The target was spermidine N(1)-acetyltransferase from Clostridia.

Target sequence: MKVKKMLQSERLKLRVLEEQDGSMIVVWRNQKEVIDQLFSYVGITAKQHFNWYEKYINDDTRLEFIIEIKDKKKPIGTIGLNNIDFKNQKAELGIMIGELTEQGKGYGEEAVRSLLQYAFDELNLQKIYLKTFCDNEPAVRLYKKVGFHQEGILRKEIFKNGKFKDVIIMSILKDEWKR

Starting minibinder sequence: VQEELERIRSLLENKGERPEAFRRSDAFLEKYADDADAADALYSIYLEGYLRLDSEEDKARFKKAFDKIYAAILRAR

Structure prediction before any mutation:
Amino acid sequence: MKVKKMLQSERLKLRVLEEQDGSMIVVWRNQKEVIDQLFSYVGITAKQHFNWYEKYINDDTRLEFIIEIKDKKKPIGTIGLNNIDFKNQKAELGIMIGELTEQGKGYGEEAVRSLLQYAFDELNLQKIYLKTFCDNEPAVRLYKKVGFHQEGILRKEIFKNGKFKDVIIMSILKDEWKR
Amino acid sequence: VQEELERIRSLLENKGERPEAFRRSDAFLEKYADDADAADALYSIYLEGYLRLDSEEDKARFKKAFDKIYAAILRAR
């Protein structure tokens, strides 16, 4: 059961994922440009997504938001927390900007900062971590700018597009977070 | 079900025939309102067409169709 929550930033609203959002999430996750940066090899079907949603609404370790541009009321992607571990006060962050024409405008950084504020201040988590391909240089630069530090490299972790790719693990601690 | 799906797929491939594809899709969703697998197949046909589109106007029209088809999937389950 998901608590209805909305986070605000200068240009963005993060609203909790709802069942009908699947119509655009499936489109987003089937674009080659998006798939290339995900750990999975293939896209998803609409049926696969609504089945996932049915499990998601009862999963207390996951919280997903739709990233929406406020003045356009335009959904552009998802951001959320996975593997929320309240005992150890940590969670994994994931983000996807699915509207390709809205990439490169600073929305990803803005969404990440908004989610971190919520995770640290309202959920009282102490550590947020993430994984991304080492060769996703724009994402790595964004996370370093926000204040994430490298934890390590998982060598040849994922086979994708005919080659084994390295995955970087990064994290940020609550006492390192600067609003 | 399959014959009509293939007819809709063929109509979507031609920009001038897309209005007919949209009309047939609406009728398809009504006729098979209790069949989530039929609606899912229709969604997949639209997704195939969408990924080949160049124009933002054409993409916006397909996005409206995705919303309608996805809602039909949810109603039928």

All structures and effects described here are model predictions, and none was tested by experiment.

The first mutant changed binder Tyr50 to Phe, Leu51 to Val, Asp67 to Ser and Leu74 to Val. It underperformed the starting design in silico. Val51 no longer reached target Gln31, Ser67 lost the hydrogen bond to target Ser23, and binder Arg77 lost its salt bridge to target Glu19. Val74 still touched target Glu19 and added target Phe50, apparently too little to compensate. The starting design remained the current lead.

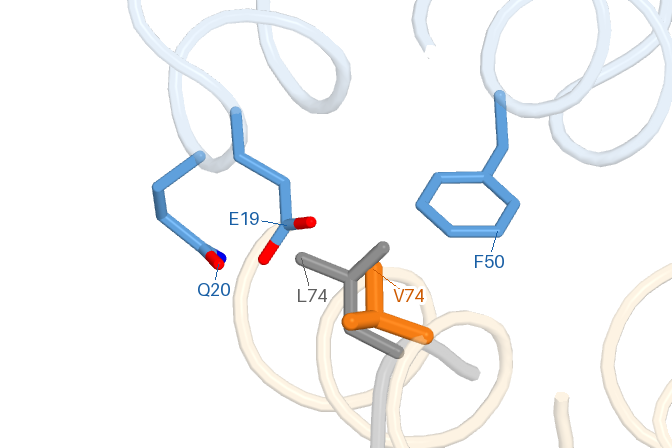
Binder Leu74 to Val, with the old side chain gray, the new one orange, and target Glu19, Gln20 and Phe50 blue. The close-ups each come from a single predicted structure, whose polar contacts are dashed; the text follows the consensus of the predictions, so the two can differ.

Mutating binder Asp40 to His, Tyr50 to Trp, Phe66 to Tyr and Asp67 to Tyr gave a large predicted loss. The aspartates had hydrogen-bonded to the target's Lys47 backbone and Ser23, and both original rings had rested on target Val27. Four larger side chains may have crowded the interface, but the mutant could not be placed reliably enough to tell.

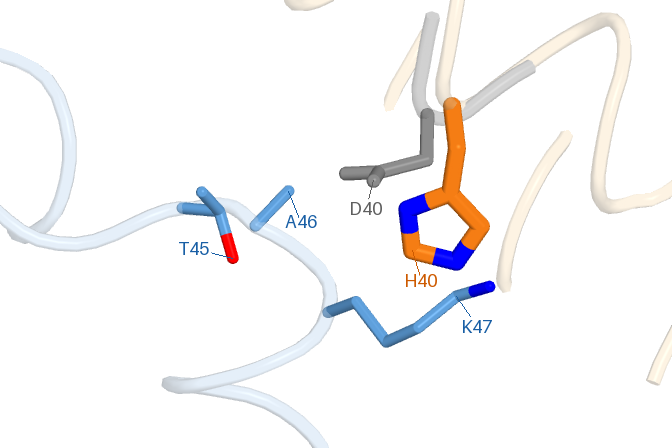
Binder Asp40 to His, with target Thr45, Ala46 and Lys47.

With binder Tyr43 to Arg, Leu51 to Ile, Asp67 to Met and Arg77 to Pro, computed binding went down sharply. Tyr43 had lain against target Val26 and Ala46, a nonpolar patch that would probably suit a charge poorly. Proline could not replace the salt bridges from Arg77 to target Glu19 and Glu54. No dependable model of the complex emerged, so the cause stayed uncertain.

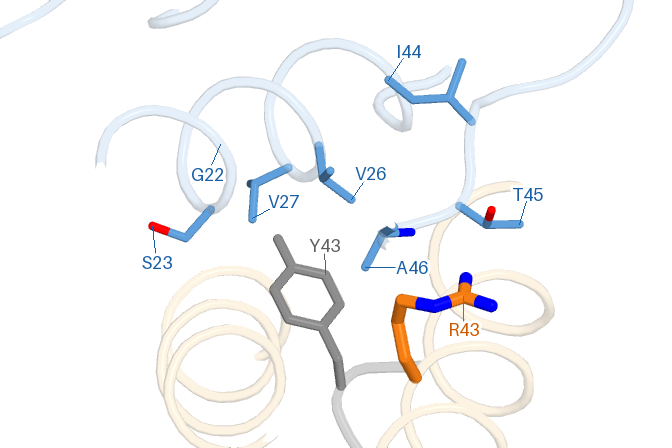
Binder Tyr43 to Arg, with target residues including Ser23, Val26, Val27 and Ala46.

The pairing of binder Lys63 to Arg and Tyr70 to Arg was computed to be strongly unfavorable. The new binding geometry was unresolved. Arg63 preserved the charge that had paired with target Glu99, whereas Arg70 removed a ring lying over target Gly22, Ser23 and Ala46. That ring seemed the likelier cost, since such small residues leave a shallow surface that a flat side chain covers well.

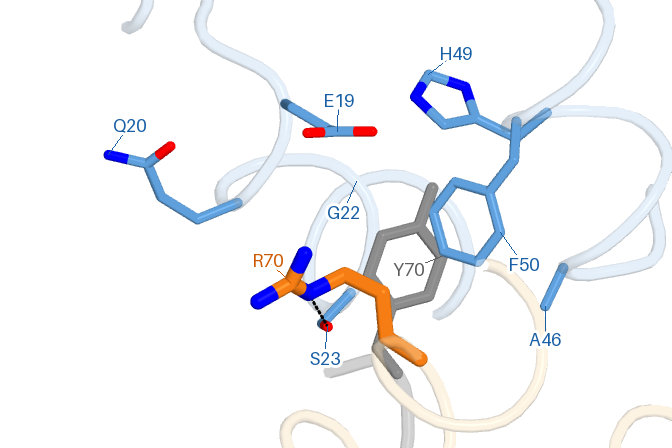
Binder Tyr70 to Arg, with target residues including Gly22, Ser23 and Ala46.

Changing binder Leu47 to Glu and Asp67 to Arg was predicted to impair binding severely. Leu47 had contacted target Val27 and Asn30; glutamate gained a hydrogen bond to Asn30 but gave up Val27. Arg67 only grazed target Ser23, to which the aspartate had hydrogen-bonded. The new polar contact apparently could not make up for these losses.

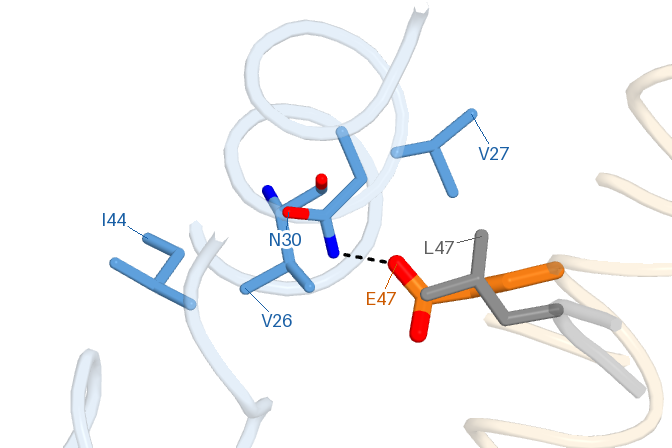
Binder Leu47 to Glu, with target Val26, Val27, Asn30 and Ile44.

The next mutant carried binder Asp37 to Leu, Leu47 to Lys, Glu56 to Ala and Phe66 to Asn. In silico it underperformed the current lead by a wide margin. Target Lys47 lost both its salt bridge with binder Asp37 and its contacts with binder Asp40. The binder's new lysine still reached target Val27 and Asn66 brushed it, putting polar groups near a hydrophobic side chain. Either change could have outweighed the new contacts of binder Tyr50 with target Met24 and Glu99.

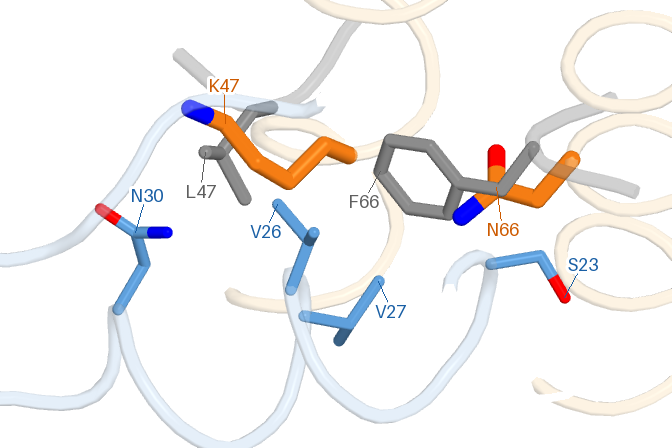
Binder Leu47 to Lys and Phe66 to Asn, with target Ser23, Val26, Val27 and Asn30.

Mutating binder Tyr43 to Phe and Ile73 to Phe gave a predicted gain. Phe43 gave up a hydrogen bond to the backbone of target Ser23, but packed against target Ser23 and Val27 as well as Val26 and Ala46. Where Ile73 had reached only target Phe50, Phe73 also covered target Ala46 and Lys47. Broader nonpolar packing probably explained the gain, though neither mutation could be credited alone. This mutant became the current lead.

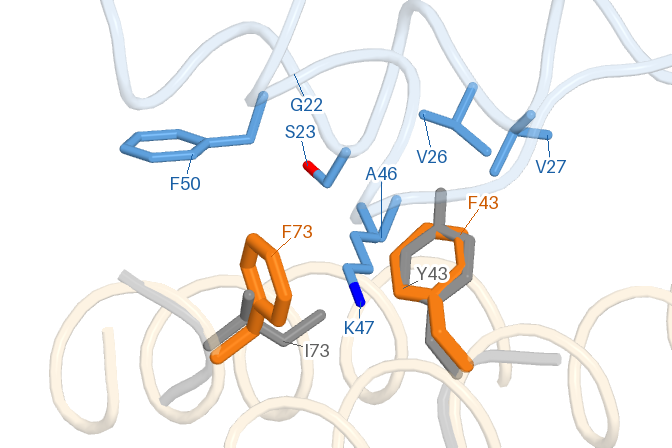
Binder Tyr43 to Phe and Ile73 to Phe, with target residues including Ser23, Val27, Ala46, Lys47 and Phe50.

Binder Phe43 to Leu and Leu47 to Trp together sent computed binding steeply down. Leu43 made only glancing contact with target Val26 and Ala46, and Trp47 kept target Asn30 but lost Val27. Binder Leu51 also lost its contact with target Asn30. Both replacements were hydrophobic, which suggested that this patch needed the right shape as well.

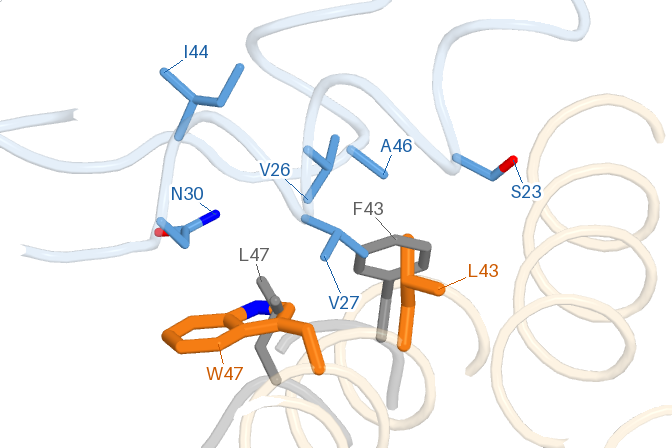
Binder Phe43 to Leu and Leu47 to Trp, with target residues including Val26, Val27, Asn30 and Ala46.

A combination of binder Ser44 to Asp, Tyr50 to Phe, Phe66 to Ile and Tyr70 to Phe was computed to be unfavorable. The mutated residues' own contacts did not explain this: all were retained, and Phe70 added target Gln20. The cost may have been indirect, as binder Phe43 lost target Val27 and binder Lys63 lost its salt bridge to target Glu99.

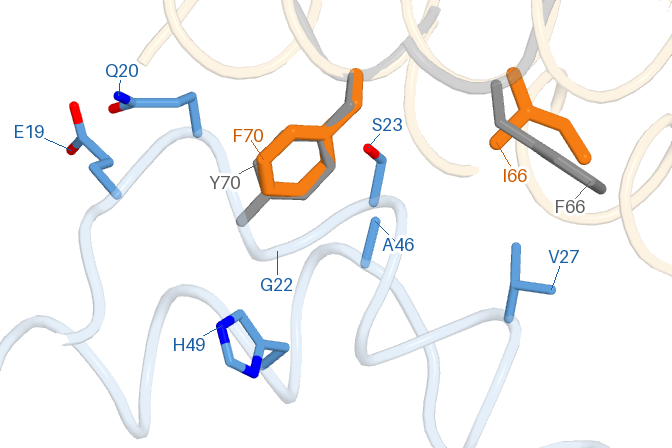
Binder Tyr70 to Phe and Phe66 to Ile, with target residues including Gln20, Gly22, Ser23, Val27 and Ala46.

For binder Leu47 to Pro with Tyr70 to Asn, the predicted loss was large. No trustworthy bound arrangement was found. Proline may have distorted the helix where leucine had met target Val27 and Asn30, and asparagine offered little to replace the ring over target Gly22, Ser23 and Ala46.

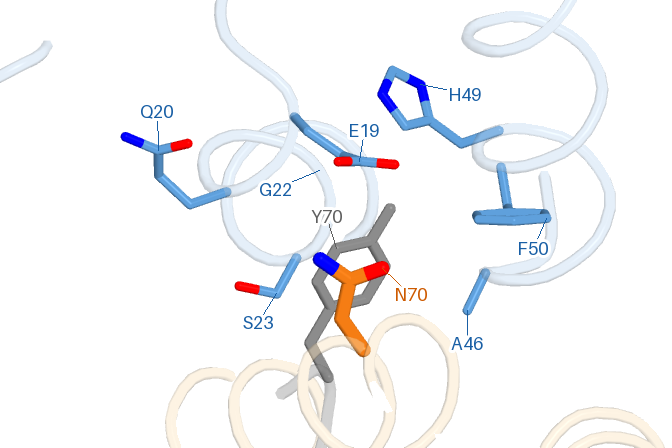
Binder Tyr70 to Asn, with target residues including Gly22, Ser23 and Ala46.

A mutant with binder Leu47 to Ile and Leu74 to Glu underperformed the current lead in silico. Ile47 kept target Asn30 but lost Val27, and binder Leu51 slipped off target Asn30. Glu74 still lay against target Glu19 and Phe50, but now put a negative charge beside that of Glu19. Repulsion and thinner packing were both plausible causes.

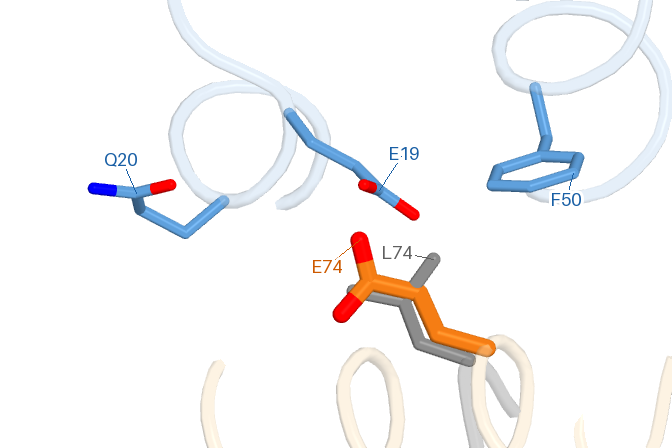
Binder Leu74 to Glu, with target Glu19, Gln20 and Phe50.

Binder Leu47 to Met, Phe66 to Ile, Phe73 to Glu and Arg77 to Asp were together predicted to impair binding greatly. Glu73 and Asp77 largely abandoned the packing on target Ala46, Lys47 and Phe50, and binder Asp40 lost its hydrogen bonds to the target backbone. Met47 added target Val26, Ile66 added target Ser23, and binder Tyr50 reached target Met24 and Glu99. Those additions apparently could not offset uncovering the patch around target Phe50.

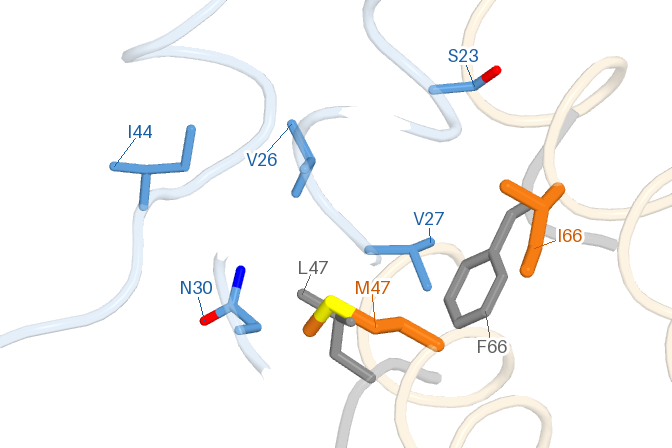
Binder Leu47 to Met and Phe66 to Ile, with target Ser23, Val26, Val27, Asn30 and Ile44.

With binder Lys63 to Arg, Lys64 to Arg, Phe66 to Leu and Arg77 to Gln, computed binding went up. Arg63 kept the salt bridge to target Glu99 and also leaned on target Val27, while Gln77 preserved the contact with target Phe50. Position 64 had no lasting target contact before or after. Leu66 only skimmed target Val27, on which Phe66 had rested, and binder Phe43 lost that residue too, so the contacts explained the gain only in part. Arginine's longer reach at 63 may have helped, but it was not isolated. All four mutations were carried into the current lead.

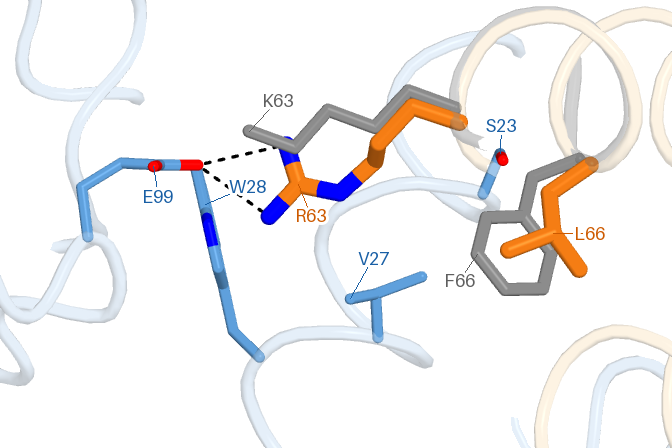
Binder Lys63 to Arg and Phe66 to Leu, with target Ser23, Val27, Trp28 and Glu99.

Reverting binder Phe43 to Tyr and Gln77 to Arg produced a predicted loss. Both positions kept their packing, Tyr43 added hydrogen bonds to target Ser23, and Arg77 added a salt bridge to target Glu54, so the contacts did not account for the result. Possibly the new polar bonds failed to repay the cost of stripping water from those groups.

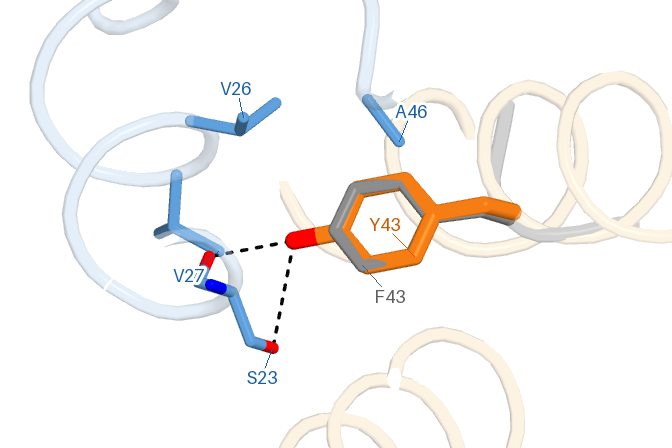
Binder Phe43 to Tyr, with target Ser23, Val26, Val27 and Ala46.

Changing binder Leu51 to Ile, Arg63 to Lys, Phe73 to His and Gln77 to Asn was computed to be unfavorable. Ile51 lost target Gln31, and Lys63 held neither Val27 nor Glu99 of the target. The smaller, more polar His73 kept target Phe50, as did Asn77, but no longer covered target Ala46 and Lys47. Any of these lost contacts could have contributed.

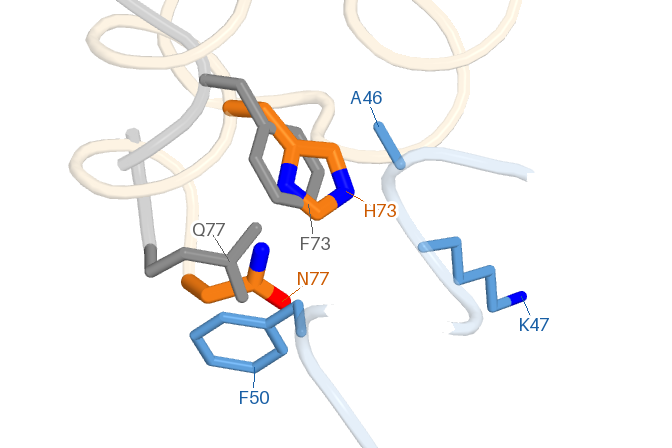
Binder Phe73 to His and Gln77 to Asn, with target Ala46, Lys47 and Phe50.

The best design overall carried binder Tyr43 to Phe, Lys63 to Arg, Lys64 to Arg, Phe66 to Leu, Ile73 to Phe and Arg77 to Gln. It outperformed the starting design in silico, and its interface was modelled with confidence.

Final sequence: VQEELERIRSLLENKGERPEAFRRSDAFLEKYADDADAADALFSIYLEGYLRLDSEEDKARFRRALDKIYAAFLRAQ

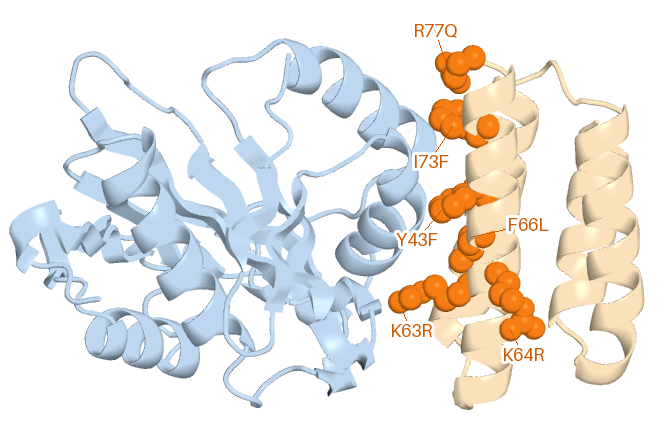
The whole final complex, with the target pale blue, the binder pale orange, and side chains that differ from the start as orange spheres.

Because mutations always came in groups, the preferences at single positions were inferred. The predictions favored an aromatic core on the binder's third and fourth helices: Phe43 over target Ser23, Val26 and Ala46, Tyr70 over target Gly22, Ser23 and Ala46, and Phe73 across target Ala46, Lys47 and Phe50. Beside it, they favored binder Leu47, Tyr50 and Leu51 along target Val27, Asn30 and Gln31, and uncharged Leu74 and Gln77 against target Phe50. Binder position 66 did not need a ring.

The favored polar contacts were binder Asp37 with target Lys47, binder Asp40 with the target backbone at Ala46 and Lys47, binder Asp67 with target Ser23, and binder Arg63 with target Glu99. The predictions argued against charges at binder positions 43, 47, 70 and 73, an acid beside target Glu19, replacing binder Leu47 even with another hydrophobic residue, and trading close nonpolar packing for an extra hydrogen bond.